# Nanobody mutations at the surface of an archaeal restriction endonuclease

The target is an archaeal restriction endonuclease, possibly a single domain of the enzyme. The binder is a nanobody of 118 residues.

Target sequence: MPFYHASETVNVDLIVRRLDRHGRLVCWATEVPLEPVYLTTDRPPCYRGDLLALFEGPSGPSLVGVEVKDWDARVSIPMARDYLRAYGRACQHFYLAANGFAEGLFSVRDLGLFHLDRREVVKAPGTLRPEPSLWRSAVERLLEICDVAFDLPGDPHQTTLPRGA

Starting nanobody sequence: QVQLVETGGGLVQPGGSLKLSCAASGSISSFFSVGWYRQAPGKQRELVATMLRDGSTYSEDSVKGRFTISRDNAKNTVYLQMNSLKPEDTAVYYCNALRIGSGQPSYWGQGTQVTVSS

Modelled complex:
């Protein structure tokens, strides 16, 4: 059964609220466009992230990506690494969210794991090194989608985005 | 624009109780989740309790059994009942709301101070 069959936004809420280790939640959205990458498997390019959330933490703004898989899906190690590569171009942290994980995933460097039914991080993510322009583009896109003004580093003259009325 | 206002903080002795309120400018039924957070001096803001749109609730381990989240839809208010208070519960308490739909800002209140002391 799909993870979201009863209340997809409820499950997303539980994920983003439990990621407070990254700081104060600023905003989030699903289906956010990402710069395409080809996966190592026979799969189409990854064009969007399932969930992106922006946090304000002690080291500044942090963009966190989450790939959500349904109850029955098992993500292989090569697929998890493909997701890390795709999200890592724009995000500082990445989680795979599911109800089951192959044992080898616990050894994949930088991969975060979020157990949906337990509502908890079961493997902490590492810190990725996003490409600065792709990070900024993804954050700006997210802020636009959410209609949120938020000060981004490196351009103090763009301290505000249009606020929603 | 959603406005959230927390009230009910104050000074209380250890073992005492407080009930915090988070009043919303819009109908709370349009929020699919409300969360209470707290931030002690020098620490990161942390989640304390969550209420989902369907009424189910979740309290974090540090306060489980002592804190209860509830709501009154007629008053557009969410509550945090805090019992058996301890000095480590001293913090500014914030409510946060998320609306239905993707692409939403996180709505925060201004916070209310809770001090548990002598």
């Amino acid at each position: 059964m799909p993870f979201y069959h009863a209340s997809e936004t409820v499950n997303v809420d539980l994920i983003v609220r439990r990621l407070d280790r990254h700081g104060r939640l600023v905003c989030w959205a699903t289906e956010v466009p990402l710069e395409p990458v080809y996966l190592t498997t026979d799969r189409p390019p990854c064009y969007r992230g399932d969930l992106l959330a922006l946090f304000e933490g002690p080291s500044g703004p942090s963009l966190v990506g989450v790939e959500v898989k349904d109850w029955d899906a098992r993500v292989s190690i090569p697929m998890a690494r493909d997701y890390l590569r795709a999200y890592g171009r724009a995000c500082q942290h990445f989680y795979l969210a599911a109800n089951g994980f192959a044992e080898g995933l616990f050894s994949v460097r930088d991969l975060g794991l979020f157990h949906l039914d337990r509502r908890e991080v079961v493997k902490a993510p590492g810190t990725l090194r996003p490409e600065p322009s792709l990070w900024r583009s993804a954050v700006e896109r997210l802020l636009e989608i959410c209609d949120v003004a938020f000060d981004l580093p490196g351009d103090p003259h763009q301290t505000t985005l249009p606020r929603g009325a | 624009q959603v406005q959230l206002v927390e009230t009910g903080g104050g000074l209380v002795q250890p073992g005492g109780s407080l009930k915090l309120s988070c009043a919303a400018s819009g109908s709370i039924s349009s929020f699919f989740s409300v969360g209470w957070y707290r931030q002690a001096p020098g620490k990161q803001r942390e989640l304390v309790a969550t209420m989902l749109r369907d009424g189910s609730t979740y309290s974090e381990d540090s306060v489980k059994g002592r804190f209860t989240i509830s709501r009154d839809n007629a008053k557009n208010t969410v509550y945090l009942q805090m019992n058996s208070l301890k000095p480590e519960d001293t913090a500014v308490y914030y409510c946060n709301a998320l609306r239905i739909g993707s692409g939403q800002p996180s709505y925060w209140g201004q916070g209310t101070q809770v001090t548990v002391s002598s």

Numbering is sequential along each chain and follows no antibody scheme. The site centres on a target helix bearing Asp13, Leu14, Arg17 and Arg18, and on the strand from Arg24 to Glu31. All structures and binding outcomes here are computed, and none has been measured. Each round mutates the best design so far, called the parent sequence, and is compared with it.

Round 1. Ser102Arg and Gln104Gly alter CDR3, where Ser102 hydrogen-bonds to target Thr30 and Gln104 pairs backbone to backbone with target Trp28. Carrying both, the binder is predicted to attach much more firmly, and this variant becomes the parent sequence. Arg102 bonds to Thr30 through its backbone, Gly104 keeps the Trp28 pairing, and binder Pro105 gains packing on target Cys146. The loop may sit better along the strand, though neither mutation can be credited alone.

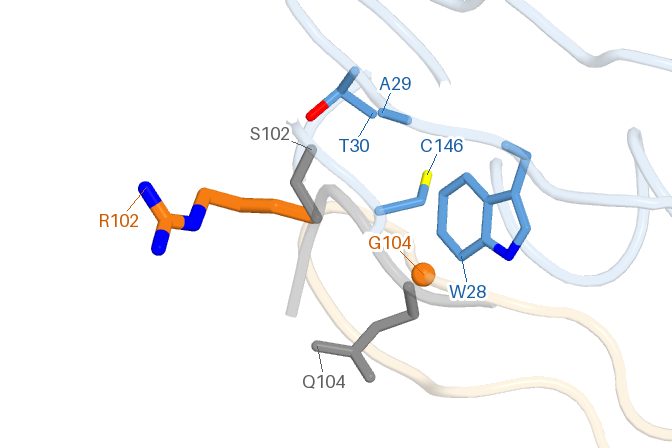
Ser102Arg and Gln104Gly near target Trp28, Ala29, Thr30 and Cys146, with old side chains gray, new ones orange and target residues blue. Here and below, any dashes link polar atoms that lie close in one sampled model; the discussion ignores those that don't recur across predictions.

Round 2. Gly101Ser replaces a CDR3 glycine that only grazes target Trp28. The mutation makes the binder bind worse in the model. Ser101 is just as marginal, so contacts do not explain the loss; the loop may need glycine's flexibility.

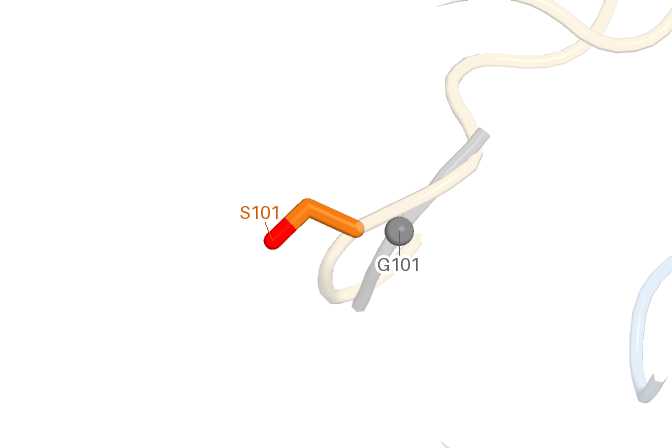
Gly101Ser, with no target residue close enough to draw.

Round 3. Gly103Arg adds a long side chain where CDR3 lightly brushes target Trp28 and Ala29. The variant's predicted binding underperforms the parent sequence. Arg103 packs on target Ala29, Ile145 and Cys146 and bonds to the Ile145 backbone. Binder Arg102 gains a salt bridge to target Glu31, and binder Leu52 reaches target Leu14. However, binder Leu98 loses target Arg17 and binder Pro105 loses Cys146, suggesting that the added bulk displaces more valuable packing.

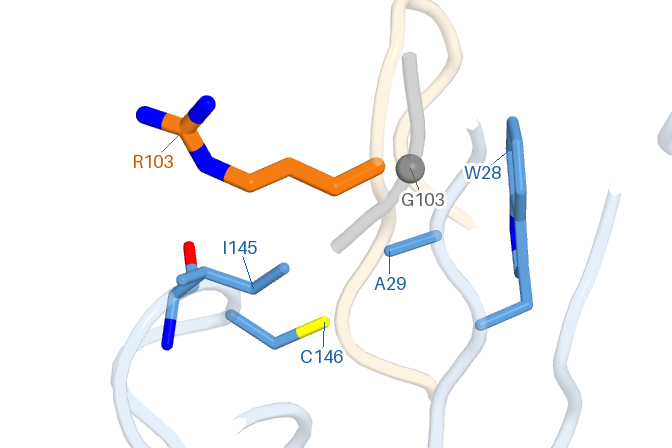
Gly103Arg near target Trp28, Ala29, Ile145 and Cys146.

Round 4. Asn96Glu changes a residue at the base of CDR3 that hydrogen-bonds to target Arg17. Where this mutation is made, computed affinity falls sharply. No reliable pose emerges. Although glutamate complements arginine in charge, this position may not accommodate a longer, charged side chain.

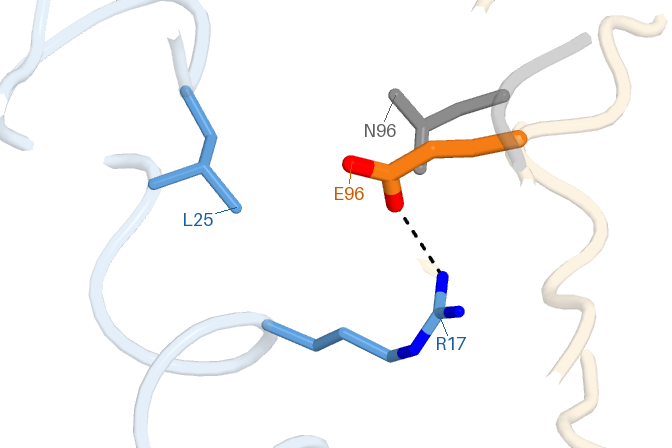
Asn96Glu near target Arg17 and Leu25.

Round 5. Gly35Tyr enlarges a CDR1 residue at the edge of contact with target Arg17, while Arg102Asn replaces the residue whose backbone bonds to target Thr30. When both are introduced, the modelled complex is much weaker. The binder cannot be placed with confidence. A tyrosine ring could crowd Arg17, but the two effects cannot be separated.

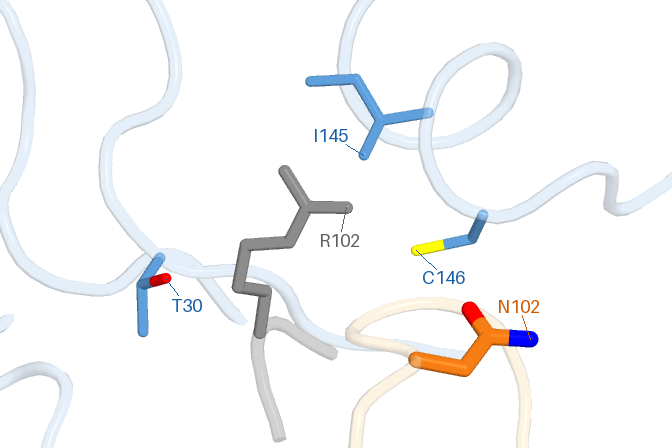
Arg102Asn near target Thr30, Ile145 and Cys146, with the variant laid onto the earlier design's pose.

Round 6. Leu52Val shortens a CDR2 residue that has no consistent target contact in the parent sequence. If the binder takes on this mutation, its engagement is expected to be enhanced, and the variant becomes the parent sequence. Val52 and binder Thr50 both now pack on target Leu14, while binder Tyr37 trades its hydrogen bond to target Arg17 for packing. The compact, branched valine probably lets CDR2 settle against this hydrophobic part of the helix.

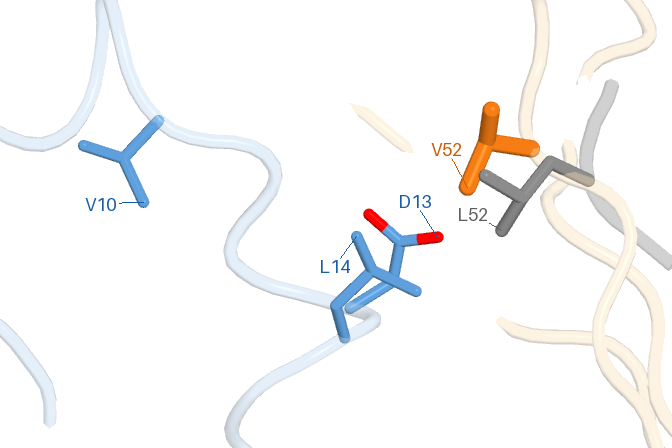
Leu52Val near target Val10, Asp13 and Leu14.

Round 7. Leu98Asn changes a CDR3 residue that packs on target Asp13, Arg17, Leu25 and Trp28. Carrying it, the binder is predicted to attach far less firmly. Its position on the target becomes uncertain. Leucine spans the helix and strand, and a polar amide probably cannot replace that nonpolar packing.

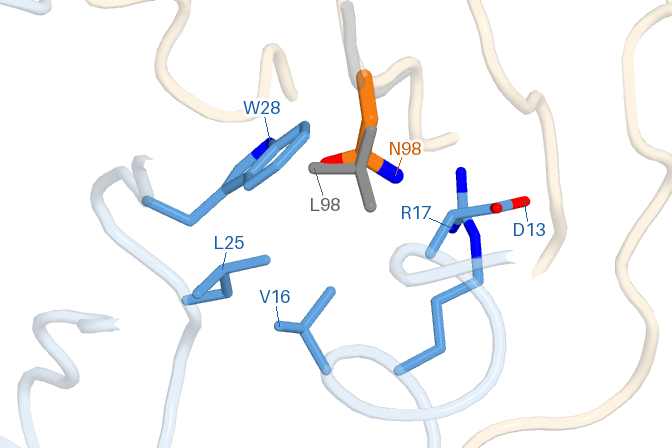
Leu98Asn near target Asp13, Val16, Arg17, Leu25 and Trp28, with the variant laid onto the earlier design's pose.

Round 8. Ile100Gly and Ser106Asp both alter CDR3. Ile100 skims target Trp28, whereas Ser106 packs on target Leu25 and Val26 and hydrogen-bonds to both backbones. Together they leave computed binding about the same, and the parent sequence is retained. The pose shifts, Gly100 has no lasting contact, and Asp106 keeps only the Leu25 packing. Binder Ser33 loses some contact with target Asp13 and Arg17, and binder Gln44 loses its bond to the target Arg21 backbone. New packing of binder Phe32 on target Thr9, Val12 and Asp13 may compensate.

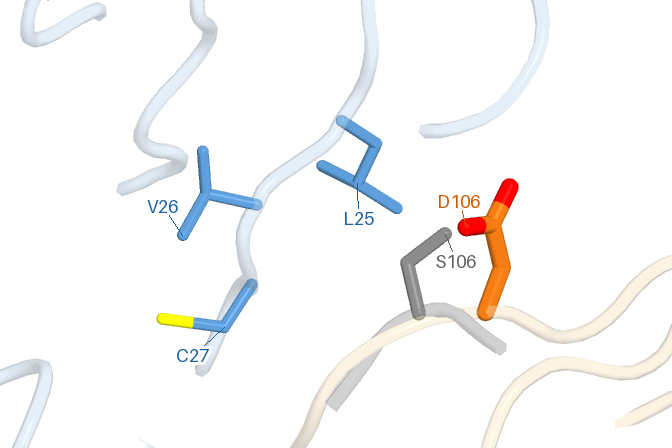
Ser106Asp near target Leu25, Val26 and Cys27.

Round 9. Ser33Asp replaces a CDR1 serine that hydrogen-bonds to target Asp13 and Arg17. The variant's predicted binding falls far below that of the parent sequence. Asp33 loses those bonds and sits close to the like charge of Asp13, while binder Thr50 loses its packing on Arg17. Binder Tyr37 regains its Arg17 hydrogen bond, but repulsion between the carboxylates probably dominates.

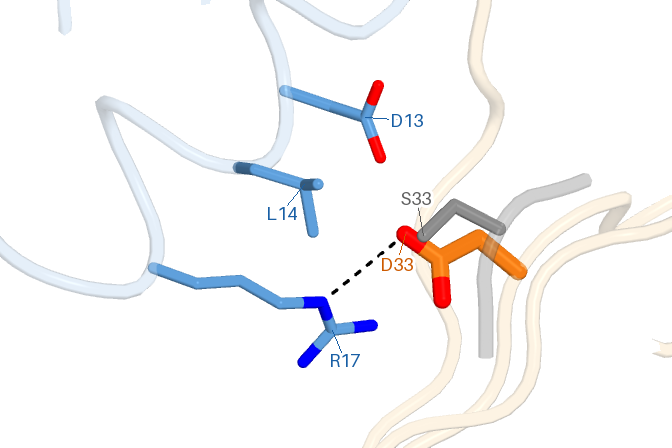
Ser33Asp near target Asp13, Leu14 and Arg17.

Round 10. Ile100Gly alone removes the CDR3 side chain that skims target Trp28. Where it is made, modelled affinity drops steeply. Gly100 remains peripheral. Binder Phe32 gains packing on target Thr9, Asp13 and Trp28, but binder Ser33 loses part of its hold on target Asp13 and Arg17, and binder Leu47 leaves target Arg18. Isoleucine may therefore act indirectly, by supporting the shape of the loops.

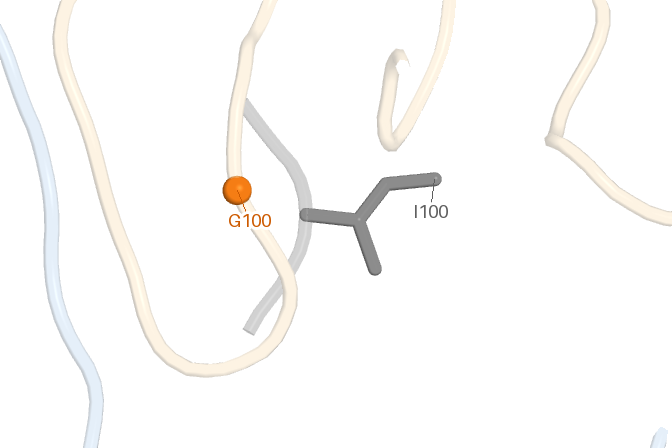
Ile100Gly, with the old binder laid onto the new pose and no target residue close enough to draw.

Round 11. Asn96Glu and Arg102Ser change the CDR3 residues that bond to target Arg17 and Thr30, respectively. When they are introduced, the predicted complex is far weaker. No dependable pose is found. Asn96Glu had the same effect alone in round 4, so this says little about restoring serine at 102.

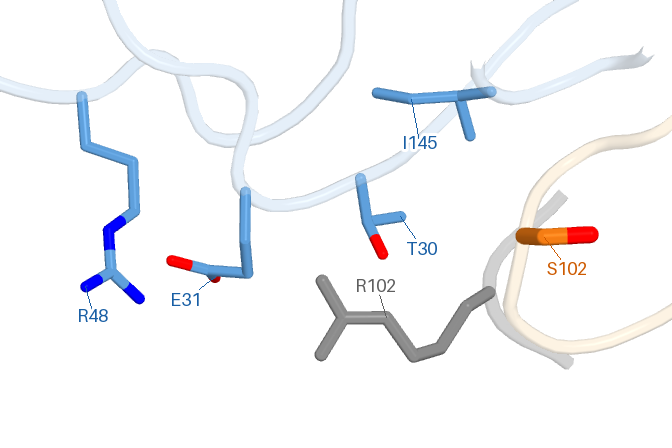
Arg102Ser near target Thr30, Glu31, Arg48 and Ile145.

Round 12. Val34Met in CDR1 and Arg99Asp in CDR3 replace residues in faint contact with target Arg17 and Trp28, respectively. If the binder takes on both, its engagement is expected to be severely impaired. The new residues stay marginal, binder Tyr37 reverts from packing on Arg17 to hydrogen bonding, and binder Gln44 loses target Arg21. These modest changes do not clearly explain so large a loss, and either mutation could be responsible.

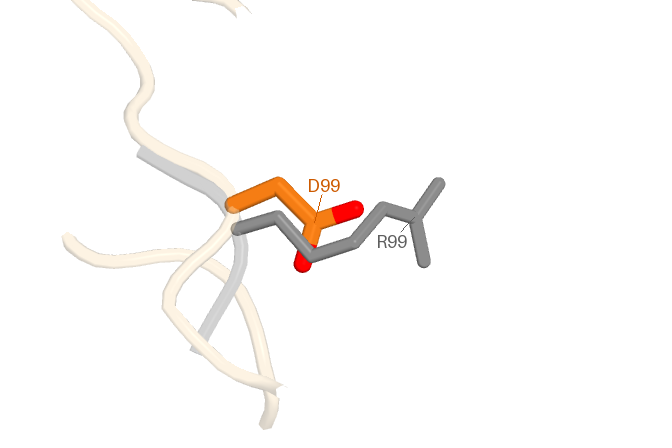
Arg99Asp, with no target residue close enough to draw.

Round 13. Ser106Asp alone replaces the CDR3 serine bonded to the backbones of target Leu25 and Val26. Carrying it, the binder is predicted to attach much less firmly. The pose shifts and Asp106 retains only packing on Leu25, suggesting that a carboxylate suits this strand edge poorly. The contact changes mirror round 8, so they do not explain why Ile100Gly and Ser106Asp are tolerated together but costly apart.

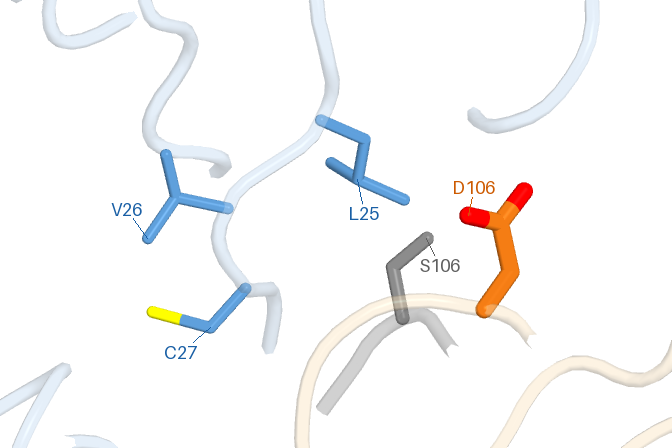
Ser106Asp near target Leu25, Val26 and Cys27.

Round 14. Leu98Arg and Gly103Ile change the CDR3 leucine lying between the target's helix and strand and the glycine beside target Trp28 and Ala29. The pair makes the binder bind far worse in the model. The pose is unresolved. A charge in place of nonpolar packing and extra bulk at 103 are both plausible causes, consistent with rounds 7 and 3.

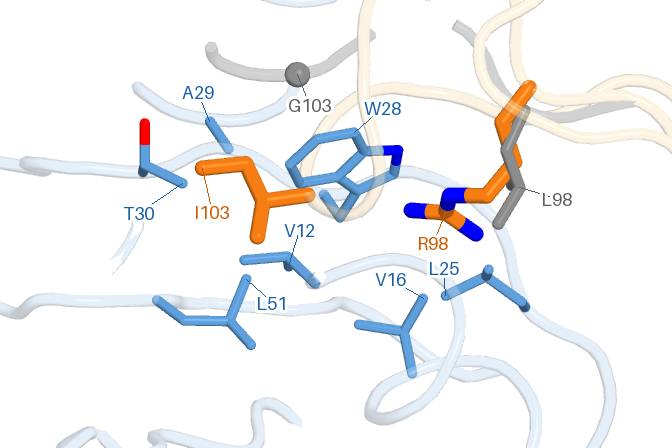
Leu98Arg and Gly103Ile near target Val12, Val16, Leu25, Trp28, Ala29, Thr30 and Leu51, with the variant laid onto the earlier design's pose.

Round 15. Asn96Asp turns the CDR3 amide that bonds to target Arg17 into an acid of similar size. The variant's computed binding greatly underperforms the parent sequence. Asp96 forms a salt bridge with Arg17 and binder Ile100 gains packing on target Asp13, but binder Gln44 and Ser106 lose their bonds to the backbones of target Arg21 and Leu25. Since glutamate also fares badly, burying a negative charge here may cost more than the ion pair returns.

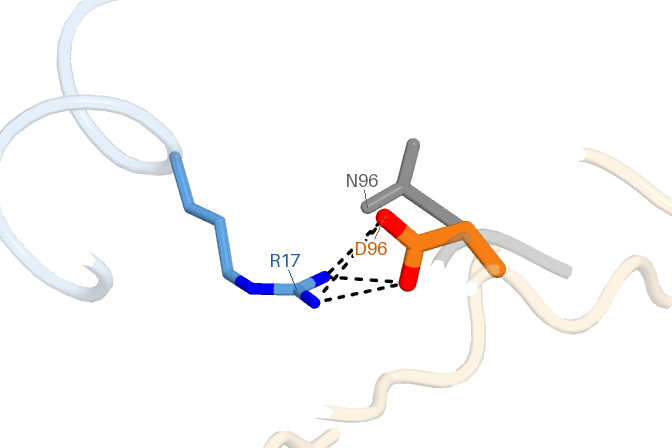
Asn96Asp near target Arg17.

Round 16. Asn96Trp and Ala97Thr enlarge adjacent CDR3 residues, the first bonded to target Arg17 and the second scarcely reaching it. Where both are made, predicted affinity plunges. The model gives no trustworthy pose. Tryptophan may be too bulky beside Arg17, although its effect is not isolated from that of threonine.

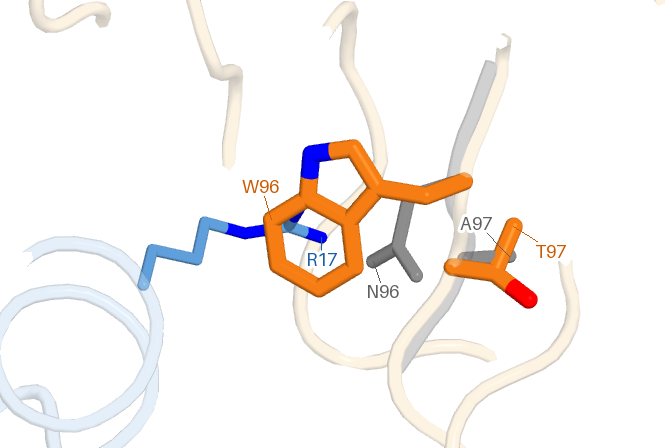
Asn96Trp and Ala97Thr near target Arg17, with the variant laid onto the earlier design's pose.

The best design overall comes from round 6 and carries Leu52Val, Ser102Arg and Gln104Gly. It is predicted to bind far better than the starting nanobody, with a confidently modelled interface.

Final nanobody sequence: QVQLVETGGGLVQPGGSLKLSCAASGSISSFFSVGWYRQAPGKQRELVATMVRDGSTYSEDSVKGRFTISRDNAKNTVYLQMNSLKPEDTAVYYCNALRIGRGGPSYWGQGTQVTVSS

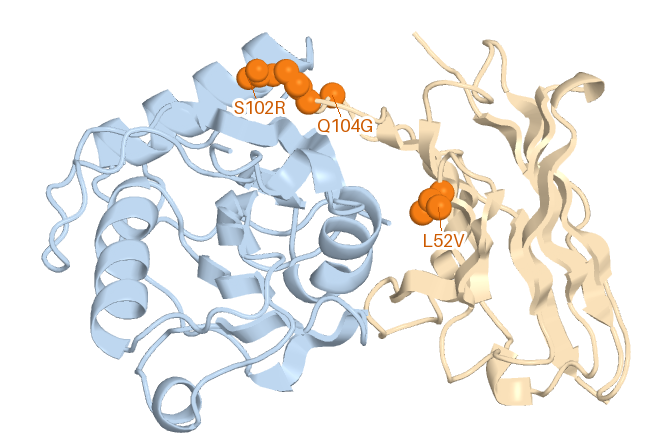
The whole final complex, with the target pale blue, the binder pale orange and the side chains that differ from the start shown as orange spheres.

The predictions favor a binder that holds the target's helix and strand together. On the helix, target Arg17 is the hub, best met by small, neutral polar residues at binder positions 33 and 96 and by packing from binder Tyr37, Leu47, Thr50 and Leu98. Position 98 appears to need a hydrophobic side chain that also reaches target Leu25 and Trp28. Target Leu14 suits a compact valine at binder position 52, and target Arg18 pairs with binder Glu60.

Along the strand, the predictions favor backbone pairing of binder Arg102, Gly104 and Ser106 with target Thr30, Trp28 and Val26, supported by binder Pro105 on target Cys146 and Val148. They also favor keeping glycine at binder positions 101 and 103 and isoleucine at 100. They disfavor acids at 33 and 96 despite the nearby arginine, aspartate alone at 106, and polar residues at 98. An added salt bridge or contact is no assurance of better predicted binding when existing contacts are lost with it.